Client: What is the starting design, and how does it sit? The target is a bacterial protein containing a polymerase nucleotidyl transferase domain.

Target sequence: MIRSTIQKFVKSIGTVPIEIMKSAQRGDSFRSFNKKEVAALNEFKNALQKKAGREIRSVTLFGSKARGDYRKNSDIDMLAIVKHRKKAESVIYSIVAEILERYYVDLSVITYTENELENCYRKGSLFLREVERDGRVIWTGN

Starting binder: DALEIAKKDLERFERRGVFDDEDSAKPAKAQIIRRAAFLSKNPEEVEEYLRREYKRLYRKLKRRRR

Co-folded model of the target and the binder:
Amino acid sequence: MIRSTIQKFVKSIGTVPIEIMKSAQRGDSFRSFNKKEVAALNEFKNALQKKAGREIRSVTLFGSKARGDYRKNSDIDMLAIVKHRKKAESVIYSIVAEILERYYVDLSVITYTENELENCYRKGSLFLREVERDGRVIWTGN
Amino acid sequence: DALEIAKKDLERFERRGVFDDEDSAKPAKAQIIRRAAFLSKNPEEVEEYLRREYKRLYRKLKRRRR
């Protein structure tokens, strides 16, 4: 039940390796991510792999960066589906803080527990529909 | 500056419509407060302070939309 709803949501969202950046595999300068941002996202994925344990189900990029918009000042927006809110947020915030310090890249992560996601998704959340439509899953856990 | 972190997060979440979903609005408030507190030197004190101040910040943002 809870896993079924989350599985449907995540399966409806495409996945793109960060080094590709978009399904089109473009190498020009008008891609939505610069080199620091790509490095920051790769480091974020690596840190999640080491530190997330069973607390983080998935992380999905959304918003203008996921759509491929070329604005330089666009936020990097991510949605994390988590099991236990406080434990997962502690892991996420420590990684985000390290990345901000090292790469000067601000990663904006919105967290939903599995129950919150199920309730909002079932009720037709416009925000979650946008994520489902435009998002790109960048990391999944167990 | 914990208050500025919270203001920035509030503006980001509002732009994305997170507060328009009834079931996500309260958890999103709690997340904004916890992140700002986590990044501060005195997390417990900052969290309590932000819980008192958050309503004022949120009301100011909502007035601008109307």

Consultant: Two of the binder's three helices carry the interface. On the first, K8, R12, R15 and R16 pair with an acidic target patch formed by D75, D77 and D106. The following loop meets target S125 and F127. On the second helix, Q31 hydrogen-bonds to the target strand at V109 and T111, while R35 and F38 rest against target Y93. All structures and binding effects here are computed rather than measured, and may be mistaken.

Client: What do V18->S and R35->K do?

Consultant: They are predicted to weaken binding. Binder V18 lies against target F127, and R35 against target Y93. A polar serine and a smaller lysine may cover those rings less well, but the variant has no reliable pose to check.

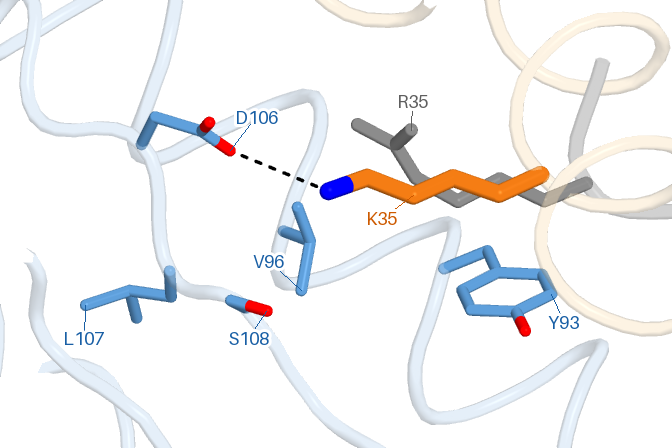
R35->K near target Y93 and D106, with the old side chain gray, the new one orange and target residues blue. The close-ups each come from a single predicted structure, whose polar contacts are dashed; some don't hold up in repeat predictions, and the text doesn't count them.

Client: What about S24->L, Q31->Y and Y54->L?

Consultant: Predicted affinity decreases sharply, and the binder's placement becomes uncertain. Binder S24 touches target Y112, while Y54 has no steady partner. Tyrosine at 31 may be too bulky to reproduce glutamine's hydrogen bonds to the target strand, though any of these mutations could contribute.

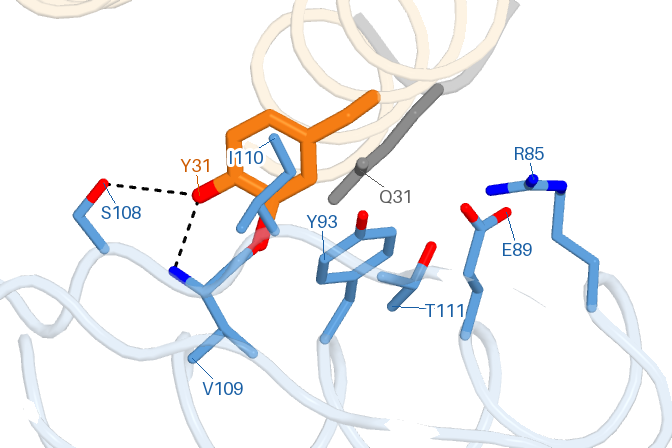
Q31->Y near target Y93, V109 and T111.

Client: And R16->K with V18->A?

Consultant: This design is inferior by the score, with no dependable pose. Binder R16 bridges target D75 and D77. Lysine keeps the charge but offers fewer hydrogen bonds, and alanine presents less surface to target F127. Their effects can't be separated.

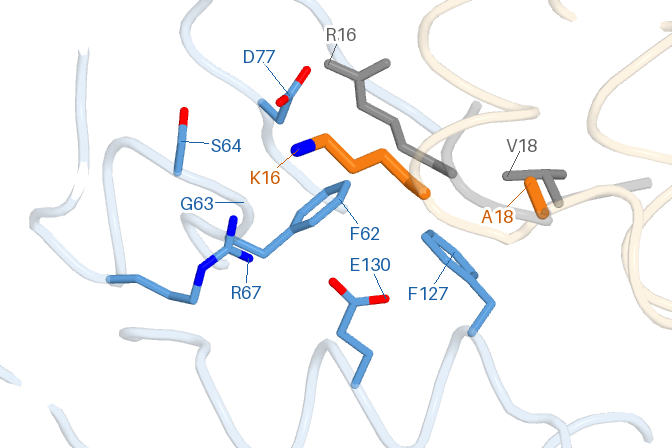
R16->K and V18->A near target F62, D77 and F127.

Client: How do R16->N, D23->L and Q31->L fare?

Consultant: Together they are predicted to weaken binding. They remove the charges that pair binder R16 with the target aspartates and D23 with target K123, along with Q31's hydrogen-bonding amide. Those are plausible costs, but the model can't place this variant reliably.

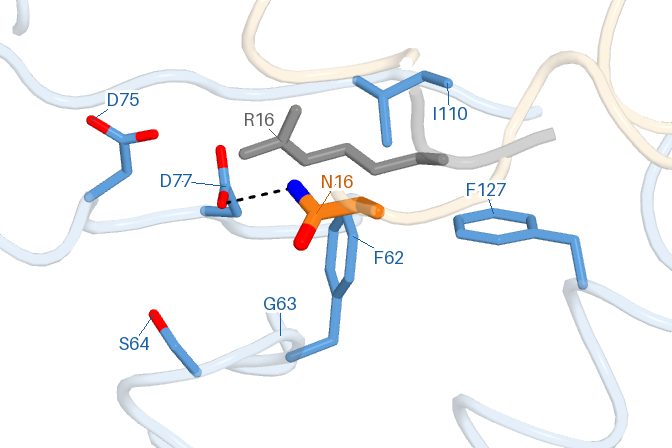
R16->N near target F62, D75 and D77.

Client: What happens with V18->A and P27->I?

Consultant: Predicted affinity increases, and this becomes the baseline. Binder A18 still reaches target F127. On the second helix, I27 keeps proline's contact with target E116 and adds Y112, so extra hydrophobic packing may explain the gain, although the mutations come together. Binder R12 also settles against target D75 as R16 loses its salt bridge there.

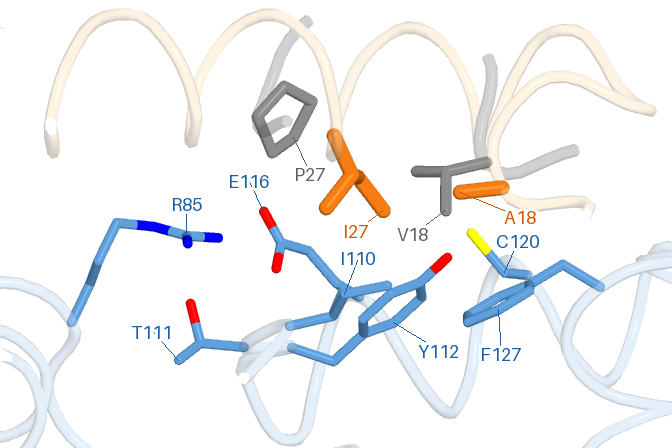
P27->I and V18->A near target Y112, E116 and F127.

Client: From there, what about F13->Y, D21->Q and R34->Y?

Consultant: The design is far inferior by the score, and the pose shifts. Binder Y13 only grazes target I110, where phenylalanine packed. Q21 loses aspartate's hydrogen bonds to target S125 and the backbone of L126 and F127. Y34 lies against target E89 and Y93 but cannot form a salt bridge. Binder A18 and S24 also lose contact with target F127.

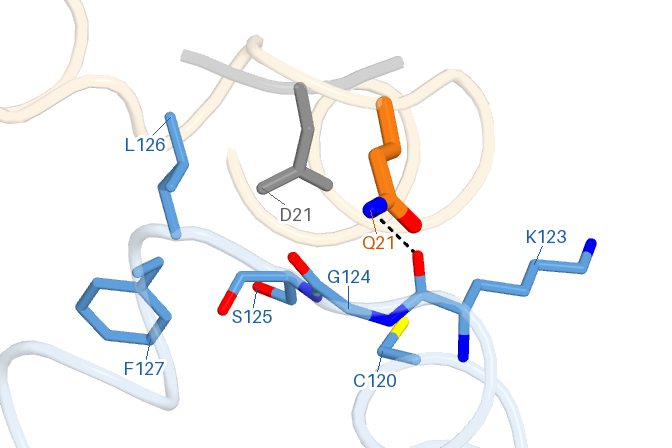
D21->Q near target S125, L126 and F127.

Client: Suppose R34->Y comes with R66->H?

Consultant: Predicted affinity falls steeply, and no convincing pose emerges. Binder R66, at the chain's end, has no steady target contact. That makes position 34 the likelier cause, since tyrosine gives up the charge that pairs with target E89.

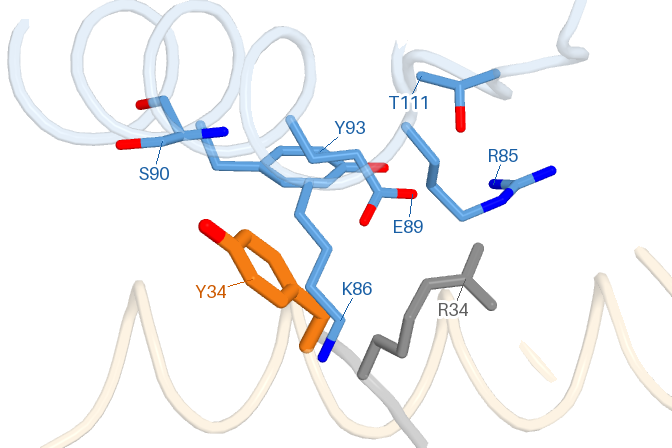
R34->Y near target R85, E89 and Y93.

Client: What of R12->K, R16->E and D23->W?

Consultant: They are predicted to weaken binding. Binder K12 keeps the salt bridge to target D106 but no longer touches S108. E16 pairs with target R67, though it sits near the like-charged D77. W23 packs against target C120 and K123 at the price of aspartate's salt bridge. Which trade costs most is unclear.

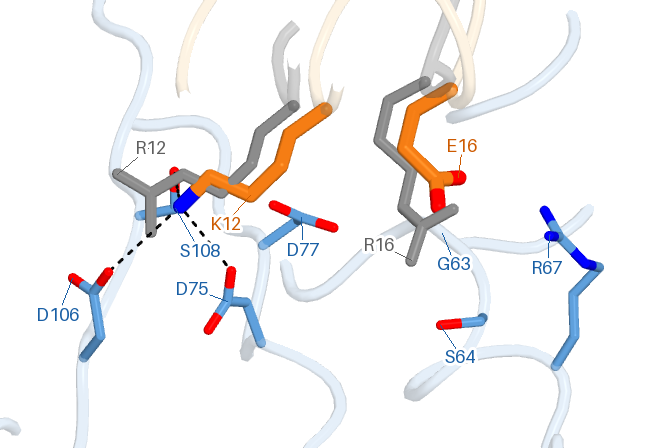
R16->E and R12->K near target R67, D77 and D106.

Client: And R15->H with D21->P?

Consultant: Predicted affinity drops greatly, leaving no trustworthy pose. Histidine is mostly uncharged, so it probably can't replace binder R15's salt bridge to target D75. Proline stiffens the binder's loop and lacks the carboxylate that suits target S125 and the backbone beside it.

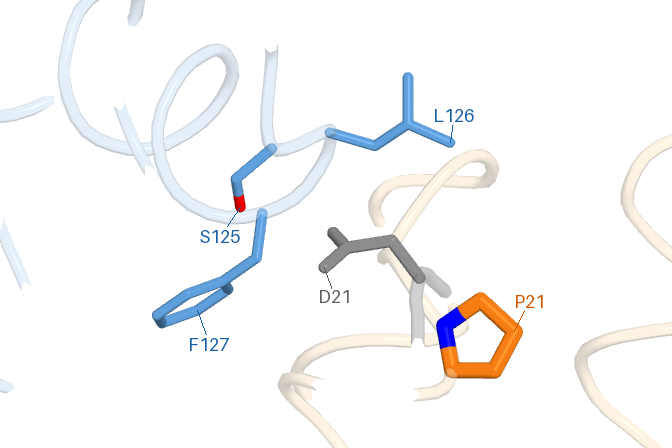
D21->P, laid onto the earlier design's pose, near target S125, L126 and F127.

Client: How about R16->E, Q31->N and L50->V?

Consultant: This design is superior by the score and becomes the baseline. Binder E16 again trades a salt bridge with target D77 for one with R67. The shorter N31 keeps hydrogen bonds to target T111 while giving up those to Y93 and V109, and V50 has no steady partner. Binder R35 gains a salt bridge to target D106. Since R16->E also appears in a design that scored lower, it can't simply take the credit.

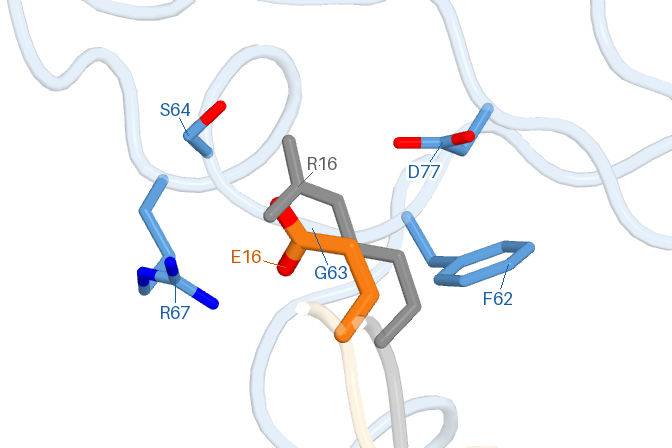
R16->E near target F62, G63, R67 and D77.

Client: What do E16->K and R35->L do to that?

Consultant: Predicted affinity decreases. Binder K16 pairs with target D77 instead of R67, while L35 still touches target Y93 but loses the salt bridge to D106. Relieving the repulsion between position 16 and D77 apparently isn't enough to offset these changes.

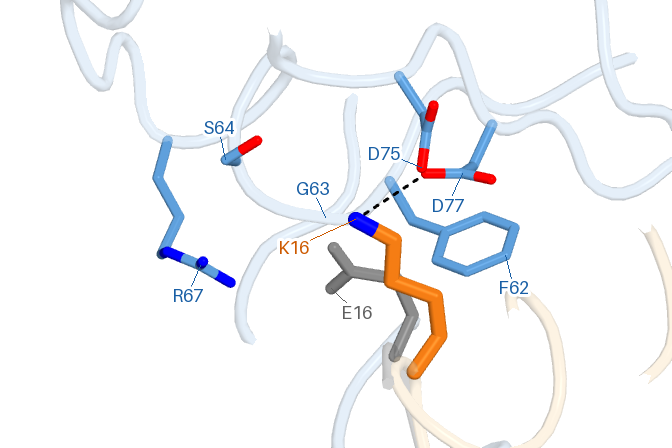
E16->K near target F62, R67 and D77.

Client: And V46->A with R66->Q?

Consultant: They are predicted to strengthen binding, and both enter the baseline. Neither the third-helix position nor the terminal one has a steady target contact, before or after. Binder F38 regains a contact with target S90, but the contacts don't really explain the gain.

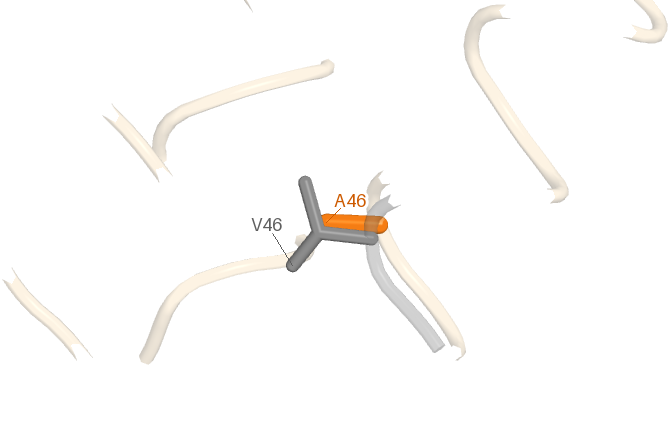
V46->A, with no target residue close enough to be drawn.

Client: What about K8->L, D21->G and A28->I?

Consultant: This design is much inferior by the score. Binder L8 loses the salt bridge to target D106, and G21 loses its hold on target S125, L126 and F127. I28 packs against target I110, which alanine only brushed, but that added hydrophobic contact seems a poor exchange for the polar ones.

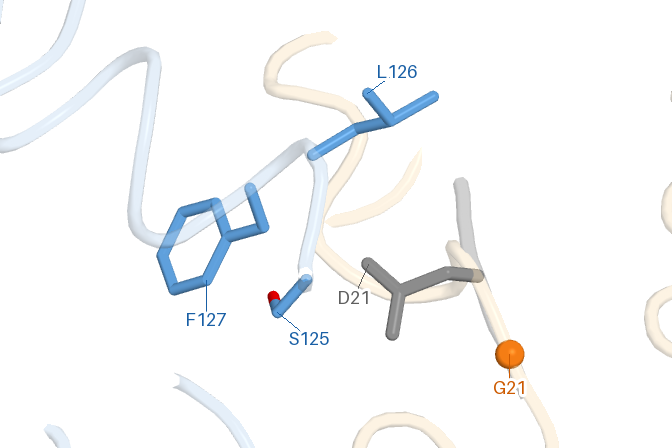
D21->G near target S125, L126 and F127.

Client: How do S40->G and Y54->L fare?

Consultant: Predicted affinity decreases, although neither binder position steadily touches the target in either design. A more flexible loop or altered third-helix packing could unsettle the binder's fold, but that is conjecture.

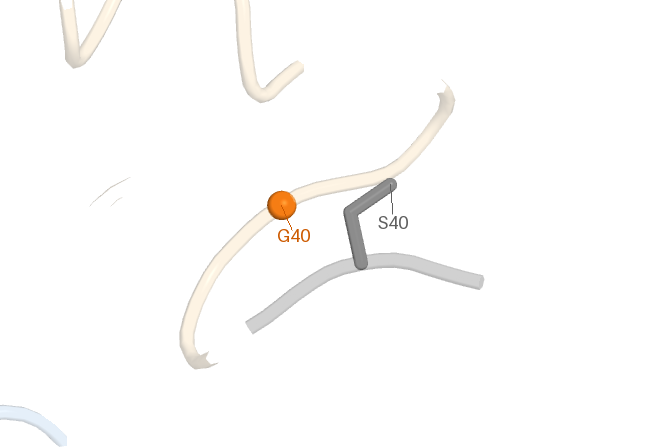
S40->G, with no target residue near enough to be shown.

Client: And R15->K with I27->L?

Consultant: The pair is predicted to weaken binding. Binder L27 touches target Y112 and E116 just as isoleucine does, whereas K15 no longer holds target D75. That points toward arginine's reach and forked charged group mattering at 15, though leucine's different shape could also count.

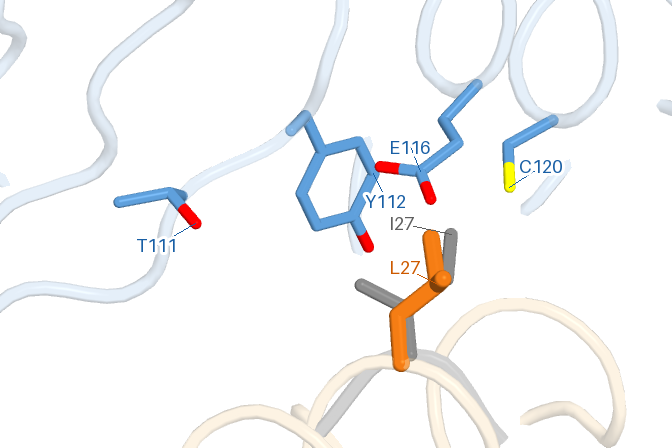
I27->L near target Y112 and E116.

Client: What happens with K8->A and N31->K?

Consultant: Predicted affinity decreases markedly, and the pose can't be trusted. Alanine at binder position 8 cannot pair with target D106. At 31, a long, charged lysine probably fits poorly where a compact amide hydrogen-bonds to target T111.

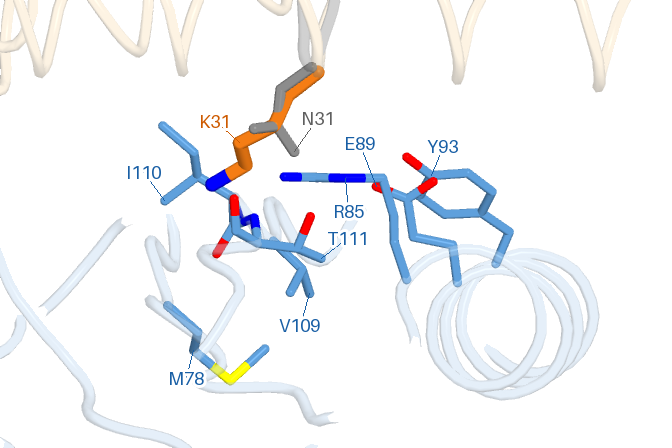
N31->K, laid onto the earlier design's pose, near target I110 and T111.

Client: What about R35->L with R51->E?

Consultant: Predicted affinity is essentially unchanged, so the baseline stays. Binder L35 covers target Y93 as arginine does, and position 51 has no steady partner. In this baseline R35 shows no salt bridge to target D106, so hydrophobic contact may be all that position needs.

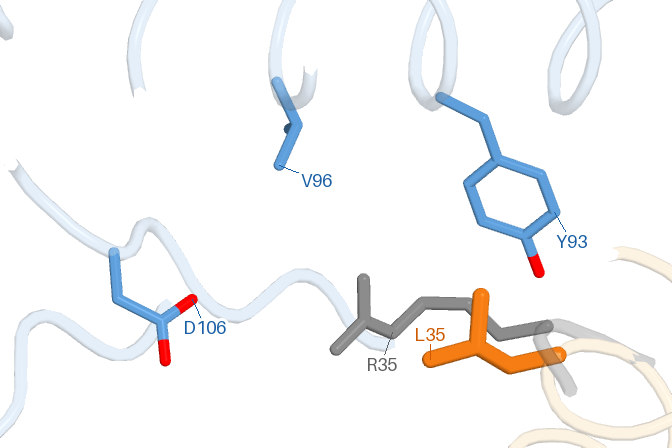
R35->L near target Y93, V96 and D106.

Client: And R34->K with F38->I?

Consultant: They are predicted to weaken binding substantially. Binder K34 keeps the salt bridge to target E89 but loses arginine's packing against R85 and E89. I38 still touches target Y93 but not S90, and binder K8 loses its link to target D106. The smaller side chains may leave this target helix poorly covered.

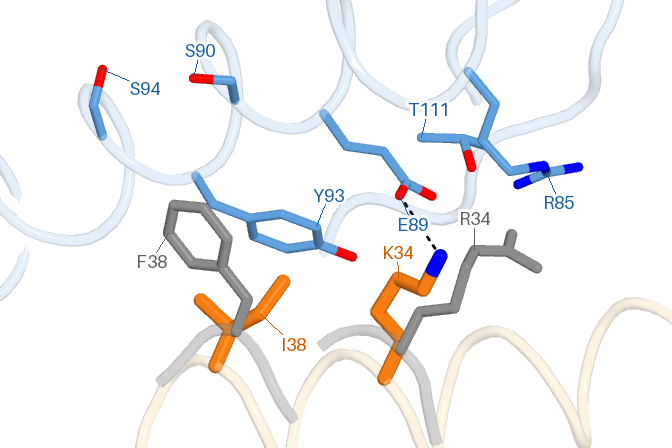
R34->K and F38->I near target R85, E89, S90 and Y93.

Client: Which design comes out best overall?

Consultant: The one carrying R16->E, V18->A, P27->I, Q31->N, V46->A, L50->V and R66->Q. It is far superior to the start by the score, and its interface is predicted with confidence.

Final binder: DALEIAKKDLERFEREGAFDDEDSAKIAKANIIRRAAFLSKNPEEAEEYVRREYKRLYRKLKRRRQ

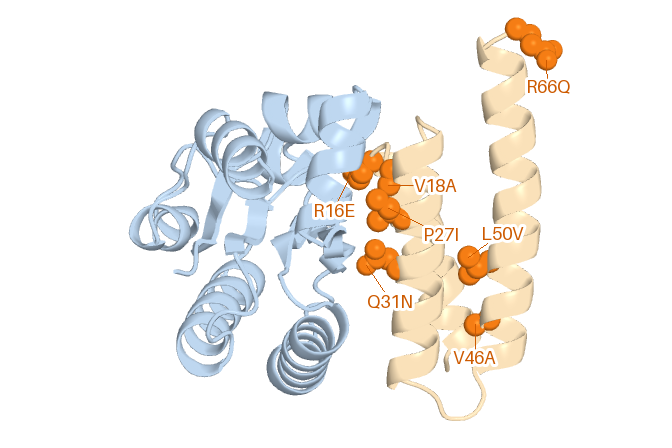
The whole final complex, with the target pale blue, the binder pale orange and side chains that differ from the start as orange spheres.

Client: So what does this target want from a binder?

Consultant: The predictions favor positive side chains at binder positions 8, 12 and 15 facing target D106 and D75, with arginine preferred at 12 and 15. Glutamate at 16 can pair with target R67, and phenylalanine at 13 packs on target I110. In the binder's loop, alanine suffices at 18, while aspartate at 21 holds target S125 and the adjoining backbone.

Along the second helix, they favor aspartate at 23 for target K123, isoleucine at 27 for Y112 and E116, and an amide at 31 for T111. Arginine at 34 suits target E89 and phenylalanine at 38 suits Y93, while 35 tolerates leucine.

They disfavor replacing binder K8, D21 or R34, putting tyrosine, leucine or lysine at 31, and assuming lysine can stand in for arginine. Because every design changes several residues at once, each preference is an inference.